Client: My target is a GYD domain-containing protein from Betaproteobacteria, and my binder is a 78-residue minibinder.

The target sequence is: MPENGAVMEKRMALVMLNISYAPQAMEWFMTHPEDRQSQVEALFQSARCRLIGAWYVNGSNRAVFVVEGEPADTRAVGIVALASKSVISCETSDLTAFADSRAYFSRAQSIQKDYESRQTASAPSFLASNG

The starting binder is: SKELEEALERIRKFWEKAKRDLEEVRRQLEEAKKKYGPDSKEAKRLEFFVDLLENHISILEKAMAYIRAEMEEEAAAQ

A model of the two together, with the target as the first chain:
């Protein structure tokens, strides 16, 4: 939900959190089955992030969350997750949706060209030989 | 906003449940201490659950505080 949406819409970020749970937390989950989807969804919402999806990684103590929100909020949620005693590690990754592939790779291409241009400008013999 | 009010209510319900779970686990811990001793495996297991629930409750309380602050800022902006 935008706090001030009438003025400016910021680009939303997608972040994947790869979390490892403490063994004792997993024991609690197994002995107290409950709707953890709704709980996690509400917690991310309190951090101004929308839960896109949450999955347990079968056969492990790991879970993966994908959340969407403003960049500052999405960068902060990994730190907040580590404050939980049920979490022993949290790895975060920025994601780009496949729907944004063109913009994503066009930006990478532009950066590559700028880097090559500075190297070419620093190598006069290369420029002289091409005429 | 209505989304903030709904989030607050959901978190309050989770907080209430966590408080009930903590009271039950504390009761189980006292029973385990009497039956098996305070250094028993069962007492230690239940102590860890108390710690997890206390931490979880603290997180829920902070989340509710954050939402209430956001709602107050929205109301003041009207």
């Amino acid at each position: 939900m935008p706090e001030n949406g009438a003025v400016m819409e910021k680009r939303m970020a997608l972040v994947m959190l790869n979390i490892s749970y403490a063994p004792q937390a997993m024991e609690w989950f197994m002995t107290h089955p409950e709707d953890r989807q709704s709980q996690v969804e509400a917690l991310f919402q309190s951090a101004r992030c929308r839960l896109i999806g949450a999955w347990y990684v079968n056969g492990s103590n790991r879970a993966v969350f994908v959340v969407e929100g403003e960049p500052a909020d999405t960068r902060a949620v990994g730190i907040v997750a580590l404050a939980s005693k049920s979490v022993i590690s949290c790895e975060t990754s920025d994601l780009t949706a496949f729907a944004d592939s063109r913009a994503y790779f066009s930006r990478a291409q532009s950066i590559q060209k700028d880097y090559e241009s500075r190297q070419t400008a620093s190598a006069p013999s290369f420029l002289a030989s091409n005429g | 906003s209505k989304e903030l009010e709904e989030a607050l209510e959901r978190i309050r319900k989770f907080w209430e449940k966590a408080k009930r779970d903590l009271e039950e686990v504390r009761r189980q811990l006292e029973e385990a201490k009497k039956k098996y001793g305070p250094d028993s495996k069962e007492a230690k297991r239940l102590e860890f659950f108390v710690d997890l629930l206390e931490n979880h409750i603290s997180i829920l309380e902070k989340a509710m505080a954050y939402i209430r602050a956001e709602m107050e800022e929205e109301a003041a902006a009207q």

What is the site like?

Consultant: Mostly helical. The binder's first helix meets target Ser38, Ala42 and Gln45, its second reaches loop residues Arg48, Ser84 and Lys85 of the target, and both lie against target Trp28. Every structure and outcome here is computed rather than measured. Each variant is built on and compared with the best so far, the working design.

Client: What does changing binder isoleucine 59 to asparagine do to complex formation?

Consultant: It is predicted to be disfavoured. Ile59 rests against target Ser84, but the variant cannot be placed reliably on the target, so its new contacts are unknown.

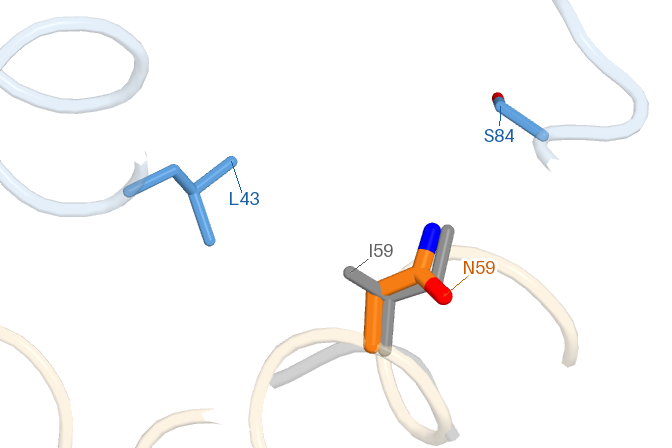
Binder isoleucine 59 to asparagine, with the old side chain gray, the new one orange, and target Leu43 and Ser84 blue. These views use one predicted model apiece and draw its polar contacts as dashes; the discussion ignores those that don't recur across predictions.

Client: Could changing isoleucine 11 to valine, arginine 45 to leucine, asparagine 55 to histidine and isoleucine 59 to leucine in the binder weaken the interaction?

Consultant: Yes, it is expected to. The original residues meet target Ala42, Glu27, Ser84 and Lys85. With no dependable arrangement for the new complex, no single replacement can be blamed.

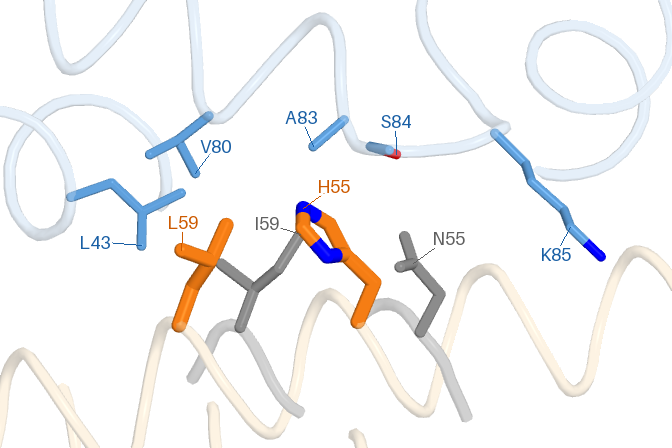
Asparagine 55 to histidine and isoleucine 59 to leucine, near target Leu43, Ser84 and Lys85.

Client: With binder tyrosine 66 to asparagine, is binding tightened or loosened?

Consultant: Greatly tightened, by the predictions. Tyr66 lies against target Arg48, whereas Asn66 only grazes target Ser46, and binder Glu73 gains a salt bridge to Arg48. Removing the ring may free that arginine to pair with an acid. This becomes the working design.

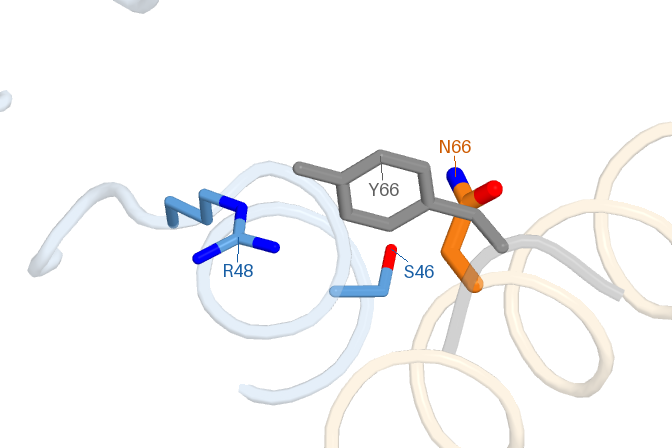
Tyrosine 66 to asparagine, beside target Ser46 and Arg48.

Client: Tell me whether isoleucine 59 to serine leaves the binder better or worse.

Consultant: Worse in predicted binding. Ser59 gives up the contact with target Ser84 and finds no lasting partner, while binder Asn55 loses its hydrogen bond to the backbone of target Ala83. Serine is probably too short to support this patch.

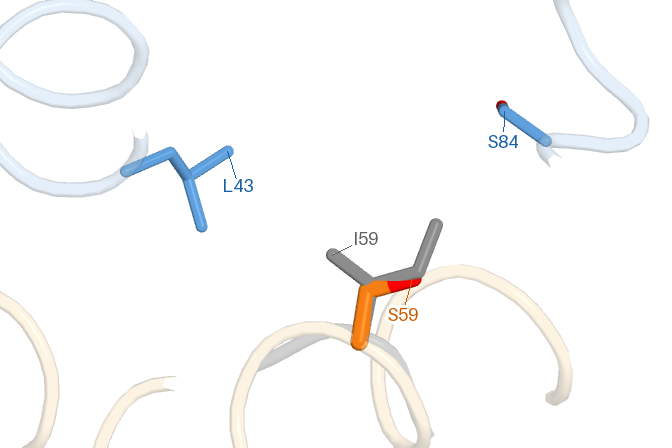
Isoleucine 59 to serine, with target Leu43 and Ser84.

Client: Does the binder bind better with leucine 4 to tyrosine, phenylalanine 48 to tyrosine, leucine 52 to phenylalanine and isoleucine 67 to alanine?

Consultant: No, worse, as modelled. Tyr4 stays peripheral and Tyr48 keeps target Gln24, but Phe52 loses target Ala25 and Ala67 hardly reaches target Ser46. The salt bridge from binder Glu73 to target Arg48 goes, though binder Asp51 gains one to target Lys85. These effects cannot be separated.

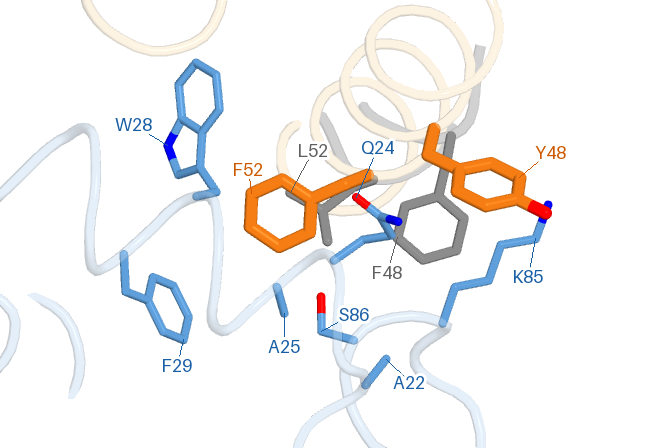
Leucine 52 to phenylalanine and phenylalanine 48 to tyrosine, among target Gln24, Ala25, Trp28 and Ser86.

Client: Give a verdict on binder alanine 69 to glutamate: tighter, looser or the same?

Consultant: About the same, in the predictions. Neither side chain holds a target contact. Binder Asp51 gains a salt bridge to target Lys85 while binder Asn55 loses its bond to target Ala83, perhaps an even trade. Ala69 stays.

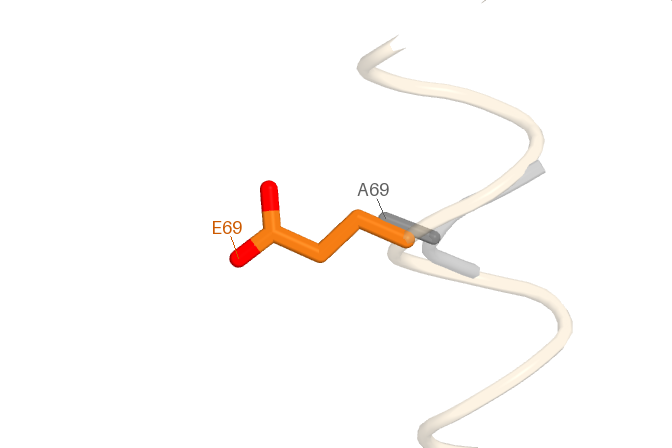
Alanine 69 to glutamate, with no target residue close enough to draw.

Client: Predict how binder asparagine 55 to valine affects complex formation.

Consultant: It is predicted to be disfavoured. Asn55 hydrogen-bonds to the target backbone at Ala83 and Lys85. Valine still sits against target Ser84 and Lys85 but has no side-chain amide, suggesting that this loop wants a hydrogen-bonding partner in this arrangement.

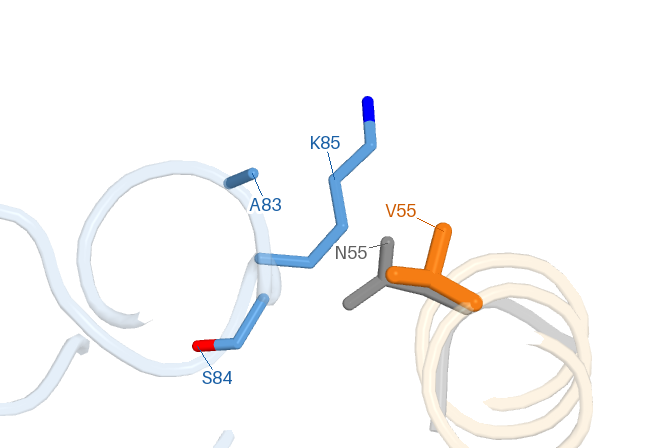
Asparagine 55 to valine, beside target Ala83, Ser84 and Lys85.

Client: Could binder phenylalanine 14 to tyrosine weaken the interaction?

Consultant: Yes, the computed binding is weaker. Both rings lie on target Ser38 and Gln39, and tyrosine adds a hydrogen bond to Ser38, so the contacts do not explain the loss. Possibly that bond fails to repay stripping water from the hydroxyl.

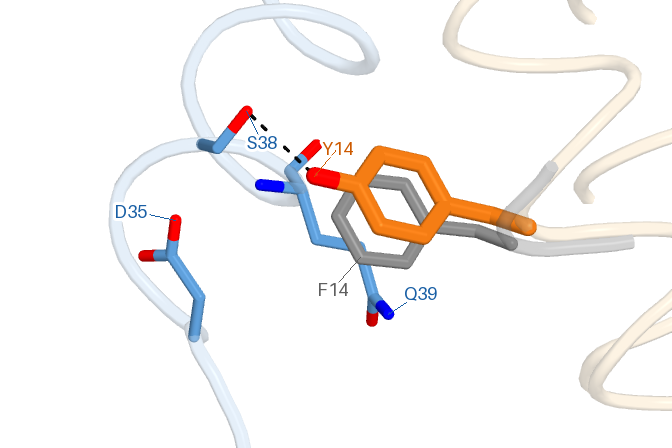
Phenylalanine 14 to tyrosine, with target Asp35, Ser38 and Gln39.

Client: Does binder isoleucine 11 to valine tighten or loosen binding?

Consultant: It loosens it, going by the model. Ile11 presses against target Ala42, which valine, one carbon smaller, scarcely reaches. Binder Arg10 also loses its salt bridge to target Glu41. The position seems to need isoleucine's reach.

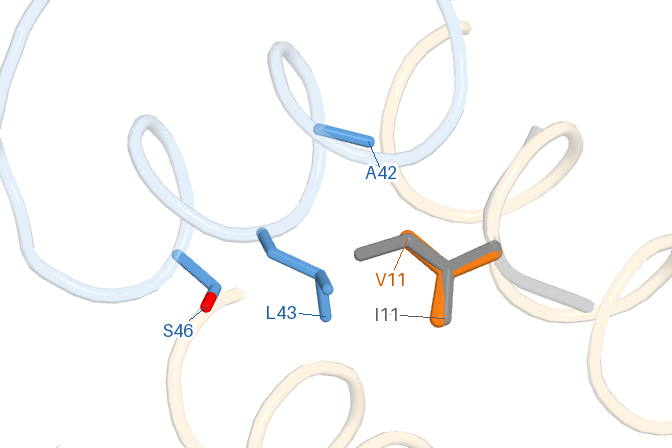
Isoleucine 11 to valine, near target Ala42, Leu43 and Ser46.

Client: Is the binder better or worse with phenylalanine 49 to tryptophan?

Consultant: Neither; predicted binding is about equal. Tryptophan keeps target Glu27 and Trp28, reaches target His32 and hydrogen-bonds to the backbone of target Gln24. The larger ring apparently fits without adding any clear benefit, so Phe49 stays.

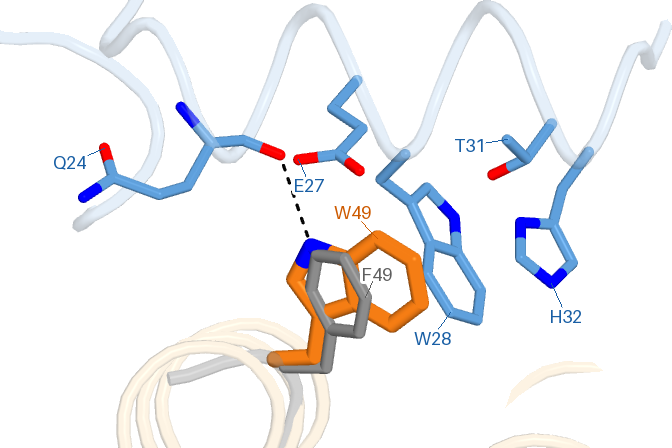
Phenylalanine 49 to tryptophan, among target Gln24, Glu27, Trp28 and His32.

Client: Does the binder bind better with phenylalanine 14 to threonine?

Consultant: No, it is expected to bind worse. Threonine keeps target Gln39 but loses Ser38, and binder His56 loses its hydrogen bond to Gln39. Together with the tyrosine result, this suggests a preference for a large, nonpolar side chain.

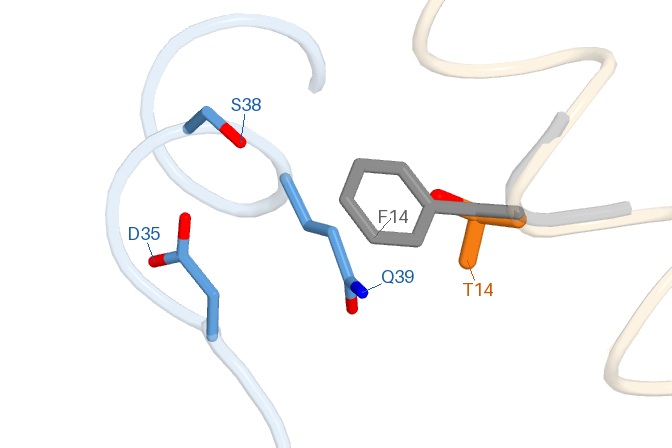
Phenylalanine 14 to threonine, with target Asp35, Ser38 and Gln39.

Client: What is the verdict on binder glutamate 3 to glutamine?

Consultant: Much the same predicted binding. Either residue hydrogen-bonds to target Gln45 through its own backbone, so the side chain's charge probably matters little. Glu3 stays.

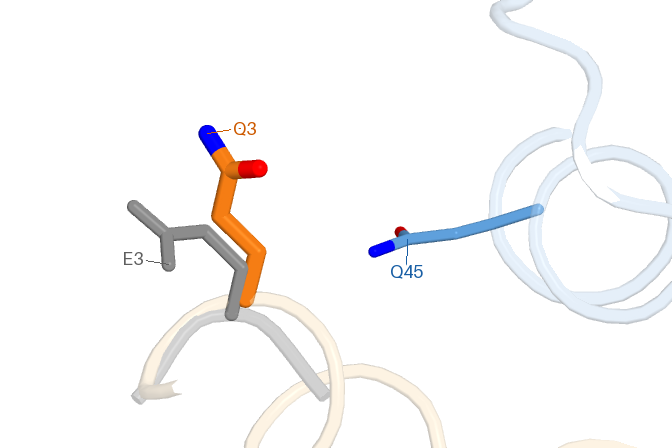
Glutamate 3 to glutamine, beside target Gln45.

Client: How does complex formation respond to phenylalanine 48 to histidine, phenylalanine 49 to leucine, alanine 63 to serine and glutamate 70 to arginine in the binder?

Consultant: It is predicted to be strongly disfavoured. His48 only brushes target Gln24, Leu49 loses target Glu27, and Arg70 puts a positive charge beside target Arg48 in place of a salt bridge. Ser63 does gain a hydrogen bond to target Ser46. Repulsion and thinner packing are plausible causes, though neither is isolated.

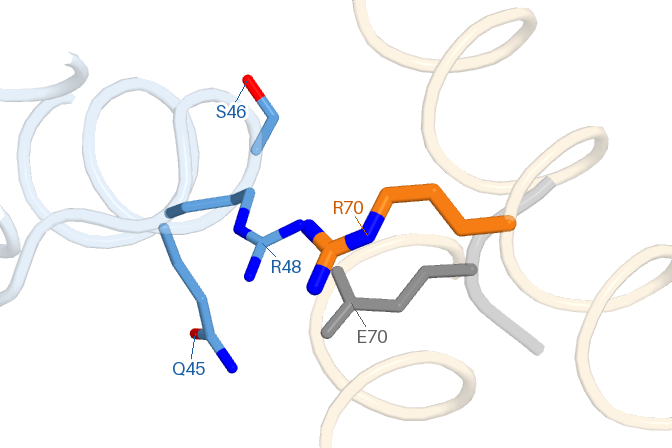
Glutamate 70 to arginine, near target Gln45, Ser46 and Arg48.

Client: Could binder glutamate 70 to glutamine weaken the interaction?

Consultant: Unlikely; it is predicted to strengthen it. Gln70 gives up the salt bridge but still lies against target Arg48, and it hydrogen-bonds to the target backbone at Gln45 and Ser46. An amide can donate to backbone carbonyls where a carboxylate cannot, which may explain the gain. Gln70 joins Asn66 in the working design.

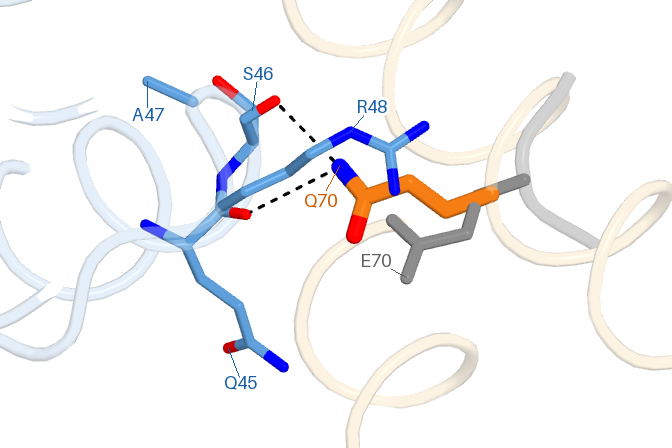
Glutamate 70 to glutamine, with target Gln45, Ser46 and Arg48.

Client: With binder alanine 7 to glycine, is binding tightened or loosened?

Consultant: Seemingly neither, as modelled. Alanine rests on target Gln45, while glycine only skims it and target Ala42. The methyl group appears to contribute little, and the working design is unchanged.

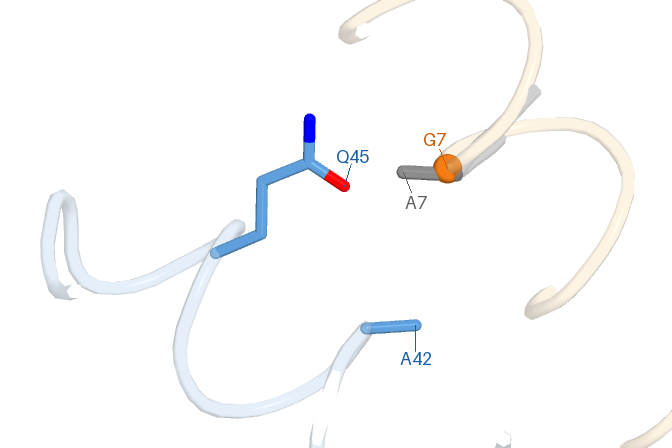
Alanine 7 to glycine, near target Ala42 and Gln45.

Client: Tell me whether leucine 60 to phenylalanine leaves the binder better or worse.

Consultant: Neither; computed binding looks about equal. Leucine hardly meets target Leu43, whereas the ring settles against it and target Gln39. Binder His56 loses its hydrogen bond to Gln39, however, possibly cancelling the gain. This replacement is not kept.

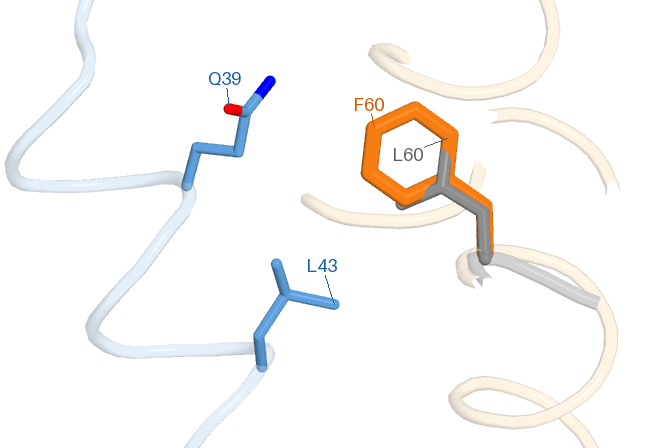
Leucine 60 to phenylalanine, beside target Gln39 and Leu43.

Client: Does the binder bind better with alanine 7 to leucine, isoleucine 59 to asparagine, leucine 60 to alanine and glutamine 70 to glutamate?

Consultant: Yes, far better in the predictions, and it shifts on the target. Leu7 spans target Glu41 and Gln45, position 59 moves from target Ser84 to Leu43, Ala60 grazes target Ala42, and Glu70 has no stable contact. Binder Phe14 and Lys17 now reach target Asp35, while binder Asn55 loses its hydrogen bond to target Lys85.

Asn59 is unfavourable alone in the starting binder, so its effect may depend on its surroundings. No single replacement can take the credit, and all four enter the working design.

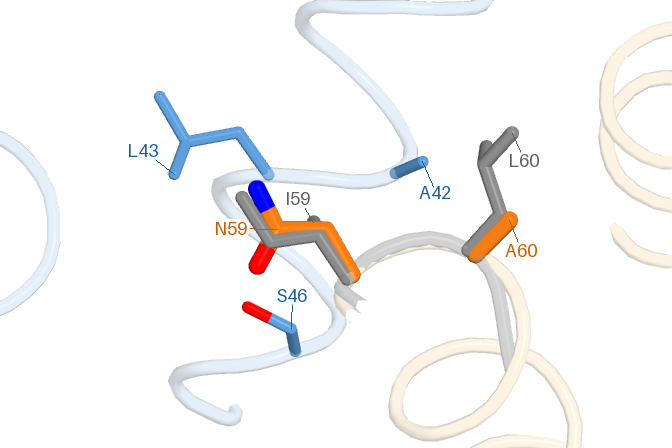
Isoleucine 59 to asparagine and leucine 60 to alanine, with the old binder laid onto the new pose, near target Ala42, Leu43 and Ser46.

Client: Give a verdict on binder isoleucine 11 to alanine: tighter, looser or the same?

Consultant: Much looser, by prediction. Ile11 sits against target Ala42 and Gln45, and alanine holds neither. Binder Phe14 and Lys17 also lose target Asp35. As with valine, shortening this side chain seems to unsettle neighbouring contacts, so Ile11 stays.

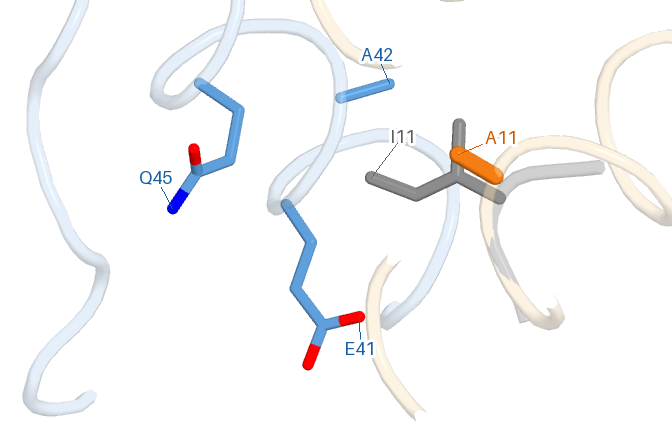
Isoleucine 11 to alanine, with target Glu41, Ala42 and Gln45.

Client: Which design is best overall?

Consultant: The one carrying Leu7, Asn59, Ala60 and Asn66, with position 70 back at glutamate. It is predicted to bind far better than the start, with a confidently modelled interface.

Its sequence is: SKELEELLERIRKFWEKAKRDLEEVRRQLEEAKKKYGPDSKEAKRLEFFVDLLENHISNAEKAMANIRAEMEEEAAAQ

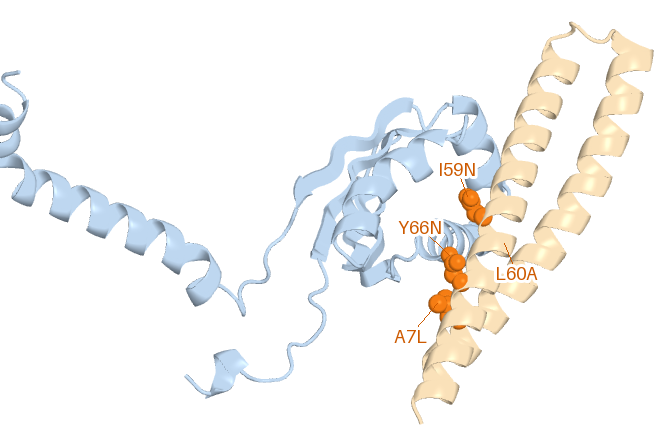
The whole final complex, with the target pale blue, the binder pale orange and the side chains that differ from the start as orange spheres.

Client: So what does this target want from a binder?

Consultant: On the binder's first helix, the predictions favour substantial nonpolar side chains: Ile11 against target Ala42 and Gln45, and Phe14 over target Asp35, Ser38 and Gln39. Binder Leu7 extends that surface, while Arg10 and Lys17 pair with target acids, though their individual worth is untested.

On the second helix, binder Phe49, Leu52 and Leu53 gather around target Trp28, with tryptophan tolerated at 49, and binder Phe48 covers target Gln24. Near target Gln45 and Ser46 the predictions favour a neutral amide that can bond to the backbone, a role binder Asn66 fills in the best design. Binder Asn55 is also preferred to valine beside target Ser84, at least before the shift.

They argue against shrinking binder position 11, putting tyrosine or threonine at 14, serine at 59 or tyrosine at 66, and, less certainly, placing a positive charge beside target Arg48.